Editing a nanobody against a bacterial secondary thiamine-phosphate synthase

A lysine on a strand of this bacterial secondary thiamine-phosphate synthase enzyme offers a binder a charged tip, a long hydrocarbon stem and a backbone open to hydrogen bonding. That strand and a neighbouring helix form most of the site our nanobody faces.

The target sequence: MNVFDAVMRTSTITLKVRSQTSPEFIDITDKIEECIESSGVLNGIVVVFSRHTTAAIVIQENEPLLLDDFTNLLNNIASSDANYGHNDFDVRTVHMHENECPNGHSHCQHLTLGSSESIPVIDGKMPLGKWQRVFMVELDGEKAQQVGYREVVVQLLGQA

The starting nanobody: EVQLVESGGGVVQPGGSLRLSCAASGFPFSIFDMYWYRQAAGIERELIASISSRGSTYYVDSVKGRFTISRDNSENTMYLQMNSLRAEDTGLYYCASALPVNYDVRNPPIDYWGQGTLVTVSS

Co-folded model of the target and the binder:
């Protein structure tokens, strides 16, 4: 079939992801694969997008000691013990909420990781390498406990 | 448009049986977890049974052994077989669905609700 005759489709599903701590690396790979299968898309793109400025999307290896190393790296980049203007509740007036928690480090860590991954879909599958897993990374455990879940959008665009 | 439509409610005597159905459309049913909730008069809606996309089931103690949840992915339908019904089973029964990640099965973040079907257990 030439590309000019192909029928393109979209499929959008939002995952509600529970987290309990931060940083917490939550492997969502299998759920994304289910979304791809249910969409009928064979060749195209899947976008995995966090709707939160304190929860990130990354692709990495799911190895427990390595995840500890990532935790240390995030703390080195933007320590939870450091001072952040975002945490100065006596001065800050913009986007203030009644249940604010000190999460300046969470935003700064998120800035270095990012909100989304775009992954090819080939023959109905993501062509992930042997060790690649897709994570949502919770960066603000107090906020996550208050809200109860994080929203991750899984959107497909492609040929069936 | 997502729809969850319950049916099979009615009036039954204590010790009797009913089978509820929930017909689903507008979402990929086979990958969603499905739930039955019950609301008695003056009480908050409570989870009574669930069935995962893979068929794993959960029941609250008050219905365990009497109720059986099942699903038919080819028909996009969930069922609740209710046996040995008691007066305290009277209430409005809701179908619900969710796509939870990393949640305790007992407290899912419900995505969609049905309108409910009334079950009355009385002599």
């Amino acid at each position: 079939m030439n590309v000019f005759d192909a029928v393109m489709r979209t499929s959008t599903i939002t995952l509600k992801v529970r987290s309990q701590t931060s940083p917490e690396f939550i492997d969502i790979t299998d759920k994304i694969e289910e979304c791809i299968e249910s969409s009928g898309v064979l060749n195209g793109i899947v976008v995995v997008f966090s709707r939160h400025t304190t929860a990130a999307i990354v692709i990495q290896e799911n190895e427990p000691l390595l995840l500890d190393d990532f935790t240390n790296l995030l703390n080195n980049i933007a320590s939870s013990d450091a001072n952040y203007g975002h945490n100065d509740f006596d001065v800050r007036t913009v986007h203030m909420h009644e249940n604010e928690c000190p999460n300046g480090h969470s935003h700064c860590q998120h800035l270095t990781l990012g909100s989304s991954e775009s992954i090819p879909v080939i023959d109905g599958k993501m062509p992930l390498g042997k060790w690649q897993r897709v994570f949502m990374v919770e960066l603000d455990g107090e906020k996550a406990q208050q809200v109860g879940y994080r929203e991750v959008v899984v959107q497909l665009l492609g040929q069936a | 448009e997502v729809q969850l439509v319950e049916s099979g409610g009615g009036v039954v005597q204590p010790g009797g049986s009913l089978r509820l159905s929930c017909a689903a459309s507008g979402f990929p049913f086979s990958i969603f977890d499905m739930y039955w909730y019950r609301q008695a008069a003056g009480i908050e809606r409570e989870l009574i049974a669930s069935i995962s996309s893979r068929g794993s089931t959960y029941y609250v103690d008050s219905v365990k052994g009497r109720f059986t949840i099942s699903r038919d992915n080819s028909e996009n339908t969930m069922y609740l077989q209710m046996n040995s019904l008691r007066a305290e089973d009277t209430g409005l029964y809701y179908c619900a669905s969710a796509l939870p990640v990393n949640y305790d099965v007992r407290n899912p973040p419900i995505d969609y609700w049905g309108q409910g079907t009334l079950v009355t257990v009385s002599s």

Nothing here is measured in a lab: every structure and outcome is a computed prediction. Numbering runs sequentially along each chain and follows no antibody scheme.

At the start, the nanobody's CDR3 loop lies along target Leu15, Lys16 (our lysine), Val17 and Arg18. CDR1 meets target Ile13 and the helix, where Glu34 forms a salt bridge with Arg54 of CDR2. Each round edits the best design so far, which we call the reference.

What happens if we begin with N102E and I110T, both in CDR3? The predicted effect is strongly negative. In the reference, Asn102 hydrogen-bonds to the backbone of target Arg18 and rests against target Ile26, while the backbone of Ile110 bonds to target Lys16. The variant cannot be placed reliably, and we cannot separate the added charge from the smaller, more polar threonine.

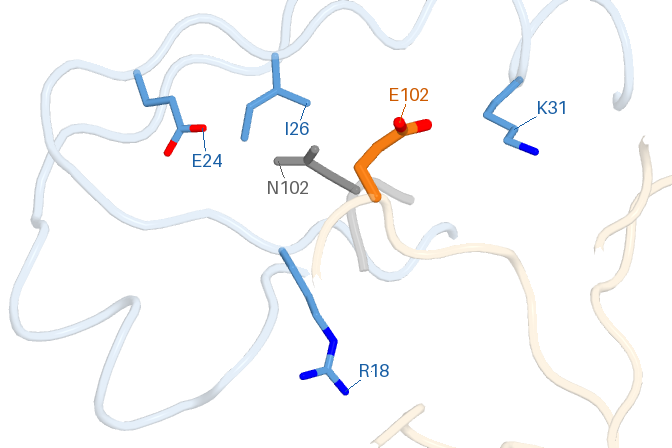
N102E is shown near target Arg18, Glu24, Ile26 and Lys31, with the old side chain gray, the new one orange and target residues blue. Here and below, any dashes link polar atoms that lie close in one sampled model; the text counts only contacts that most of the models share.

How does V101Y, in the middle of CDR3, fare? It underperforms badly in silico. Val101 pairs its backbone with those of target Lys16 and Arg18, and fits its side chain against target Leu15, Val17 and Lys31. Tyrosine yields no dependable binding mode. Its ring is probably too large for that space and may pry the paired backbones apart.

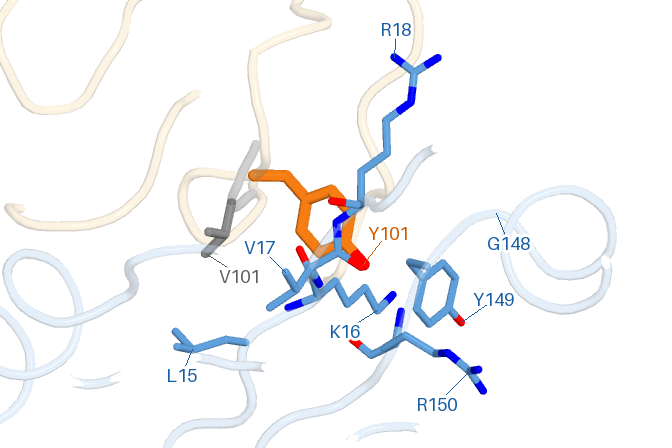
V101Y is laid onto the earlier pose beside target Leu15, Lys16, Val17 and Arg18.

And Y103L, a little further along the loop? It is predicted to impair binding severely. Tyr103 lies against target Val17, Arg18 and Tyr149 and hydrogen-bonds to the backbone of target Gly148. With leucine, the nanobody's position becomes uncertain. The edit removes both ring and hydroxyl, so this round alone cannot say which is missed.

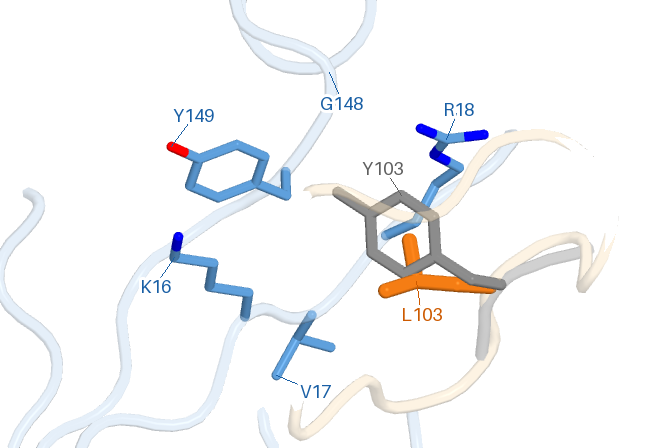
Y103L appears with target Val17, Arg18, Gly148 and Tyr149.

Turning to CDR1, what does I31R do? The modelled interface deteriorates sharply. Ile31 sits against the target helix at Glu34, Cys35 and Ser38. Although acidic target residues lie nearby, arginine produces no credible complex. A long, charged side chain seems a poor substitute for compact nonpolar packing here.

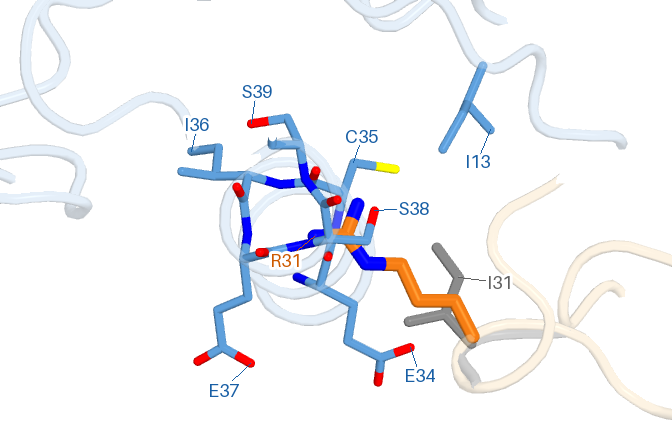
I31R is overlaid on the earlier pose near target Glu34, Cys35, Glu37 and Ser38.

What if CDR3 takes opposite charges, with V101K and Y103D? The pair underperforms by a wide margin in silico. The original valine and tyrosine together cover target Leu15, Val17 and Tyr149, and the variant has no trustworthy placement. Burying charges against that largely nonpolar surface is likely costly, though neither edit can be singled out.

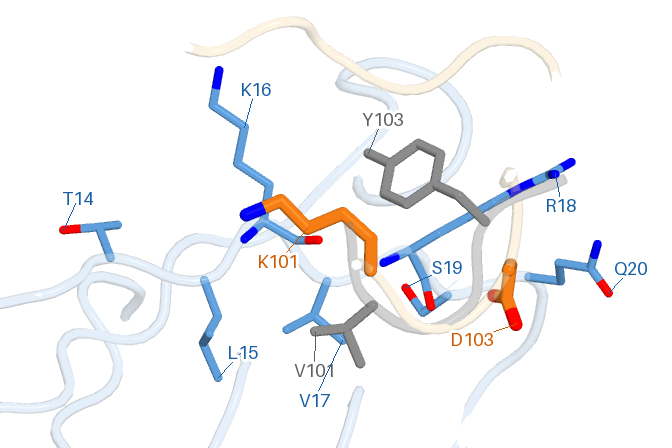
V101K and Y103D are laid onto the earlier pose along target Thr14 through Gln20.

Where do P28L in CDR1 and D111Q in CDR3 take us? Together they are predicted to impair binding greatly. Pro28 touches target Ile13 and Ser38, and Asp111 forms a salt bridge with target Lys16. No reliable new contacts emerge. Losing the charge pair could be responsible, as could losing proline's constraint on the loop.

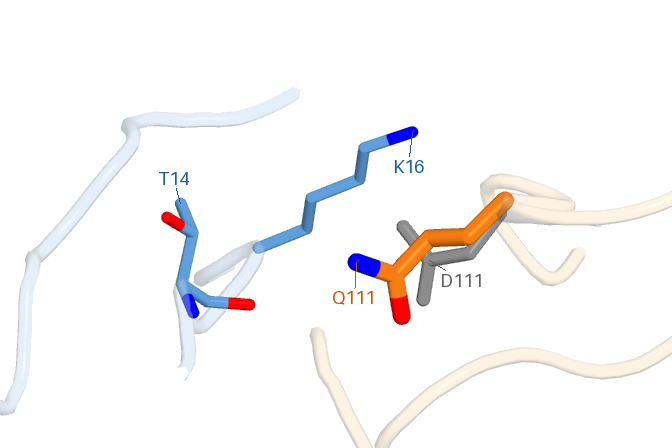
D111Q is overlaid on the earlier pose beside target Thr14 and Lys16.

With the starting design still our reference, what should we expect from Y103F? It outperforms the reference in silico and is carried forward. Phe103 gives up the hydrogen bond to target Gly148, but keeps the packing against target Val17, Arg18 and Tyr149 and adds target Lys16. Set beside the leucine result, this suggests that the flat aromatic ring is what counts and the hydroxyl is dispensable.

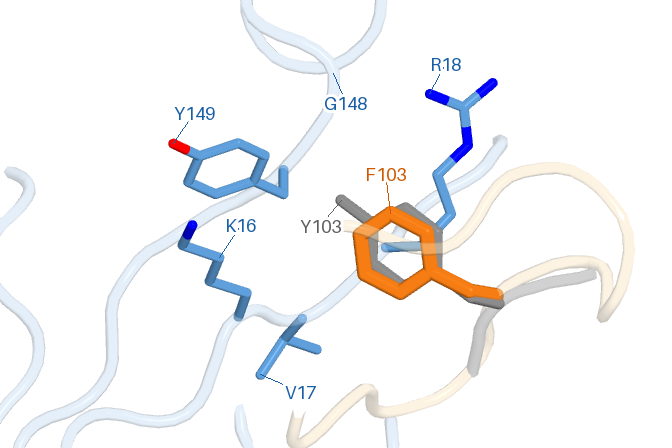
Y103F is shown among target Lys16, Val17, Arg18, Gly148 and Tyr149.

Next door, how does N102V compare? Its predicted effect is heavily negative. Asn102 bonds to the backbone of target Arg18 and touches both that residue and target Ile26, whereas the valine variant finds no convincing position. Valine's side chain cannot make the hydrogen bond, and it also branches close to the backbone, which might strain the loop.

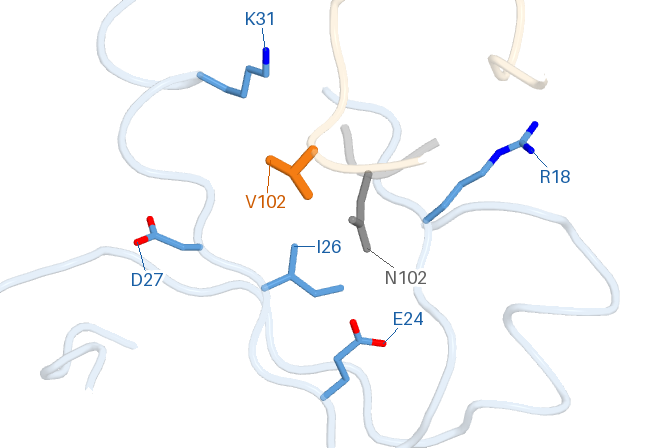
N102V appears near target Arg18, Glu24, Ile26 and Lys31.

What about N102F together with D111S? The modelled interface deteriorates drastically. These CDR3 edits remove the amide that bonds to the backbone of target Arg18 and the charge that pairs with target Lys16. The resulting complex is too uncertain to read, so either loss, or the bulk of the new ring, may be the cause.

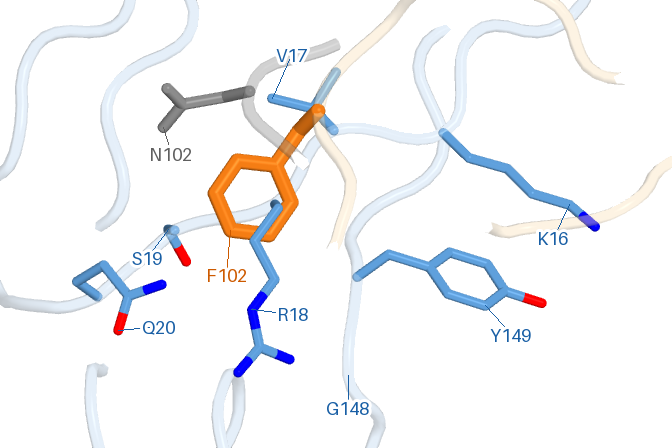
N102F is laid onto the earlier pose near target Lys16 through Gln20 and Tyr149.

Back in CDR1, how does I31T do? It underperforms the reference in silico. Isoleucine contacts target Glu34, Cys35 and Ser38. Threonine stays against Glu34 and hydrogen-bonds to Ser38, but loses Cys35. The new polar bond apparently fails to repay the lost nonpolar packing, although the setback is smaller than with arginine.

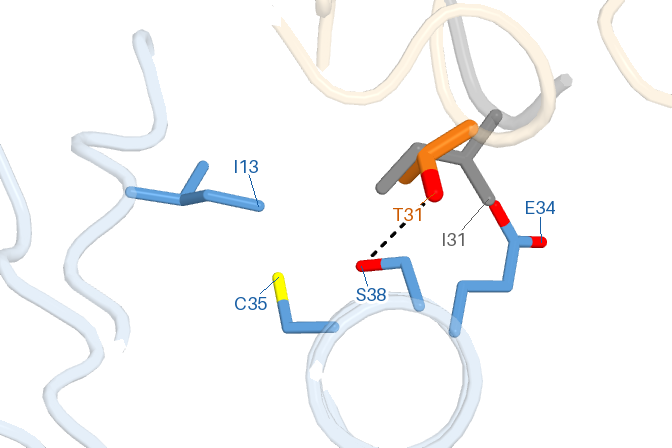
I31T is shown with target Ile13, Glu34, Cys35 and Ser38.

What follows from L99P, early in CDR3? It is predicted to impair binding substantially. Leu99 nestles against target Leu15 and Lys31, between strand and helix, while proline only grazes target Thr14, Leu15 and Lys16. Other loops adjust: binder Ile31 leaves target Ser38 for Ile13 and Lys31, and binder Ser53 bonds to target Glu34. Proline probably leaves the groove underfilled and may also distort the loop.

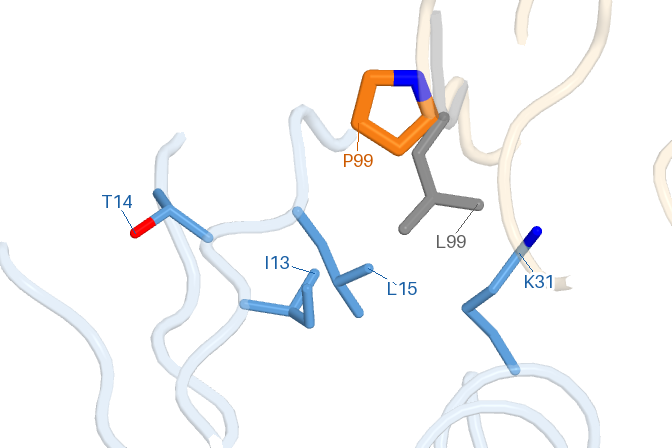
L99P appears beside target Ile13, Thr14, Leu15 and Lys31.

How about S30R in CDR1 with L99F in CDR3? The modelled interface improves, and both edits join the reference. Ser30 has no consistent contact, but Arg30 makes a salt bridge with target Glu37. Phe99 retains target Leu15 and Lys31 and reaches Ile13 and Cys35 as well. Binder Phe32 now meets target Ile13, and the backbones of binder Pro100 and Ile110 bond to target Lys31 and Lys16, respectively. A fuller groove and a new charge pair are both plausible gains, and this round cannot divide the credit.

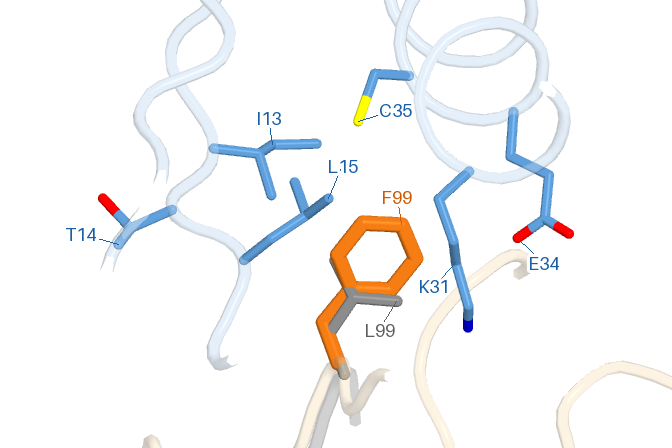
L99F is shown among target Ile13, Leu15, Lys31 and Cys35.

What do P28N and I110T do to this reference? The predicted effect is large and negative. Pro28 in CDR1 rests on target Ile13 and Ser38, and Ile110 in CDR3 bonds through its backbone to target Lys16. The variant cannot be positioned with confidence. Threonine could in principle keep a backbone bond, so that contact offers no explanation, and the share due to asparagine is unknown.

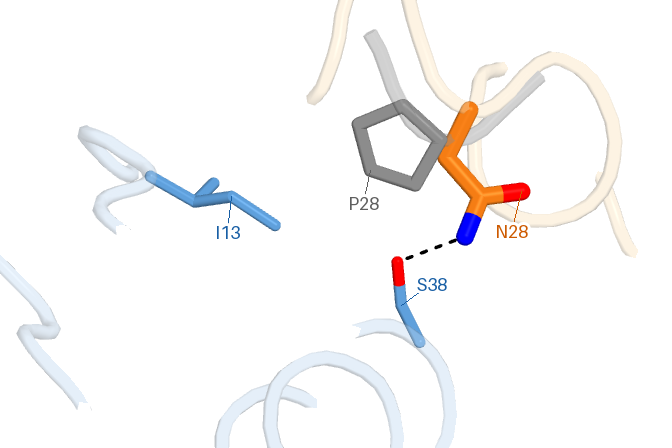
P28N appears next to target Ile13 and Ser38.

What if N102G removes that CDR3 side chain altogether? The modelled interface holds about level, and the reference keeps Asn102. Glycine loses the hydrogen bond to target Arg18 and only brushes it and target Gln20. Meanwhile, binder Phe99 gains backbone pairing with target Lys16, and binder Val101 loses touch with target Val17. The asparagine's bond therefore looks optional, and valine's trouble more likely comes from its shape.

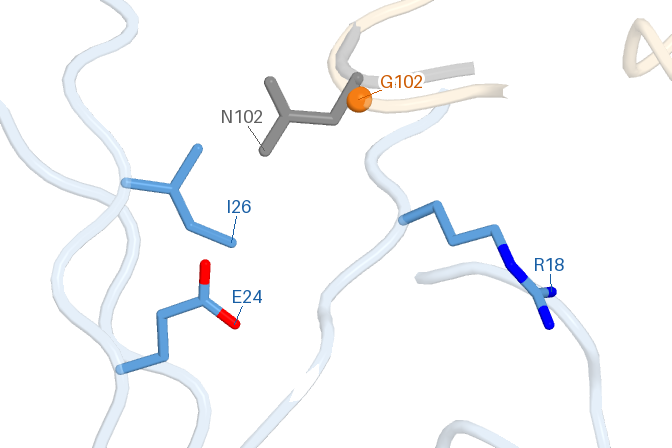
N102G is shown with target Arg18, Glu24 and Ile26.

How does CDR1 respond to P28Y with R30N? The variant underperforms in silico. Tyr28 keeps proline's partners, target Ile13 and Ser38, adds target Ser11 and Ser39, and hydrogen-bonds to Ser11. Asn30 gives up the salt bridge to target Glu37 and scarcely reaches Ser38. The lost charge pair may outweigh tyrosine's wider reach, though replacing proline could carry its own cost.

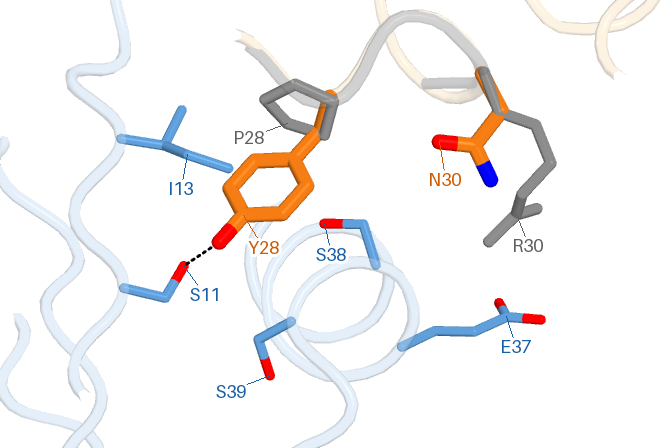
P28Y and R30N appear with target Ser11, Ile13, Glu37, Ser38 and Ser39.

And I31E in CDR1 combined with N102Y in CDR3? They are predicted to impair binding severely. Ile31 lies against target Glu34 and Ser38, Asn102 engages target Arg18, and the variant offers no dependable geometry. Glutamate may be repelled by the acidic helix face, and tyrosine may crowd the loop. Both ideas fit earlier rounds, but neither is isolated here.

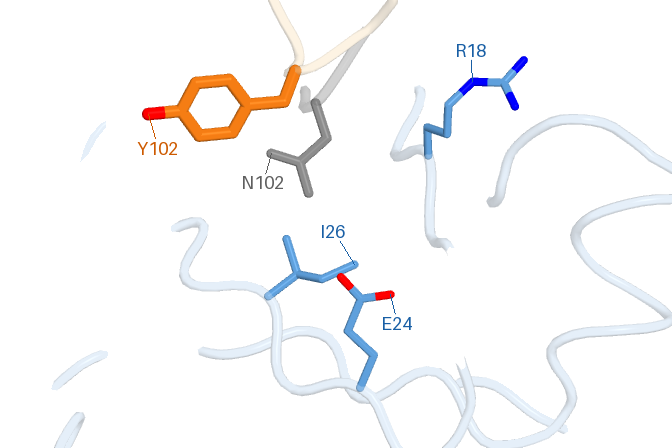
N102Y is overlaid on the earlier pose near target Arg18, Glu24 and Ile26.

What comes of P100V in CDR3? It is predicted to improve binding, and valine enters the reference. Old and new residues make the same backbone hydrogen bond to target Lys31, so the differences lie elsewhere. Binder Phe99 gains backbone pairing with target Lys16, binder Pro109 meets target Tyr149, and binder Ile31 regains target Cys35. Releasing proline's constraint may let the loop settle more closely along the strand.

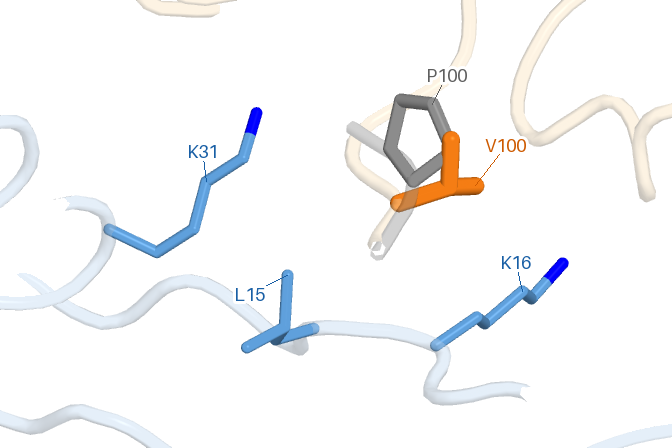
P100V is shown beside target Leu15, Lys16 and Lys31.

How does F32I in CDR1 turn out? The modelled interface deteriorates markedly. Phe32 leans on target Ile13, while isoleucine makes no lasting target contact. Binder Phe99 also loses its packing against target Leu15, Lys31 and Cys35, as binder Ile31 picks up target Ile13 and Lys31 and binder Ser53 bonds to target Glu34. The resemblance to L99P suggests that the Phe32 ring helps keep Phe99 seated in the groove.

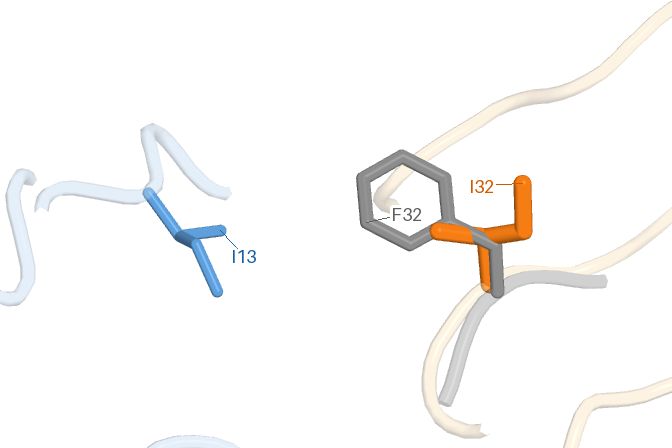
F32I appears next to target Ile13.

The best design overall carries S30R, L99F, P100V and Y103F. It far outperforms the start in silico, and its interface is predicted with confidence.

Its sequence: EVQLVESGGGVVQPGGSLRLSCAASGFPFRIFDMYWYRQAAGIERELIASISSRGSTYYVDSVKGRFTISRDNSENTMYLQMNSLRAEDTGLYYCASAFVVNFDVRNPPIDYWGQGTLVTVSS

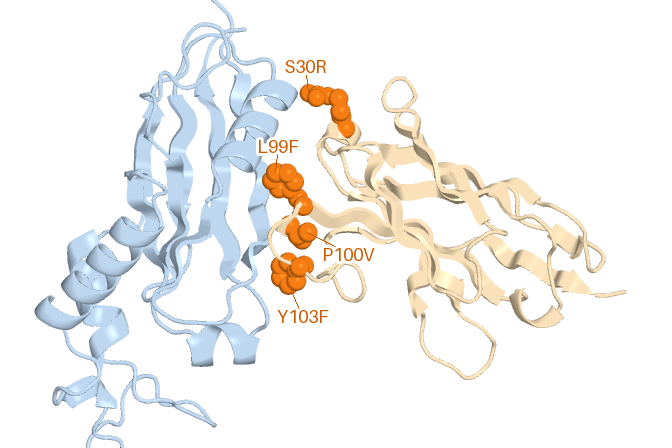
The whole final complex shows the target in pale blue and the nanobody in pale orange, with side chains that differ from the start as orange spheres.

So what does this target want from a binder? The predictions favor a CDR3 that pairs its backbone with target Lys16 and Arg18 and presents nonpolar side chains of suitable size. Phe99 spans the groove between strand and helix, compact Val101 sits on target Leu15 and Val17, and Phe103 brings an aromatic ring to target Arg18 and Tyr149. Valine is preferred to proline at binder position 100, and position 102 accepts asparagine or glycine.

In CDR1, they favor nonpolar Ile31 against the helix and aromatic Phe32 against target Ile13. Around this core, binder Arg30, Arg54 and Asp111 pair with target Glu37, Glu34 and Lys16, respectively. These salt bridges and binder Pro28 seem worth keeping, although none is tested alone, and the gain from Phe99 is seen only alongside Arg30.

The predictions disfavor proline at binder position 99, a bulky ring at 101, valine at 102, aliphatic replacements for the rings at 32 and 103, and polar or charged residues at 31. Charges at 101 and 103 and large rings at 102 also look unpromising, though that evidence comes only from paired edits.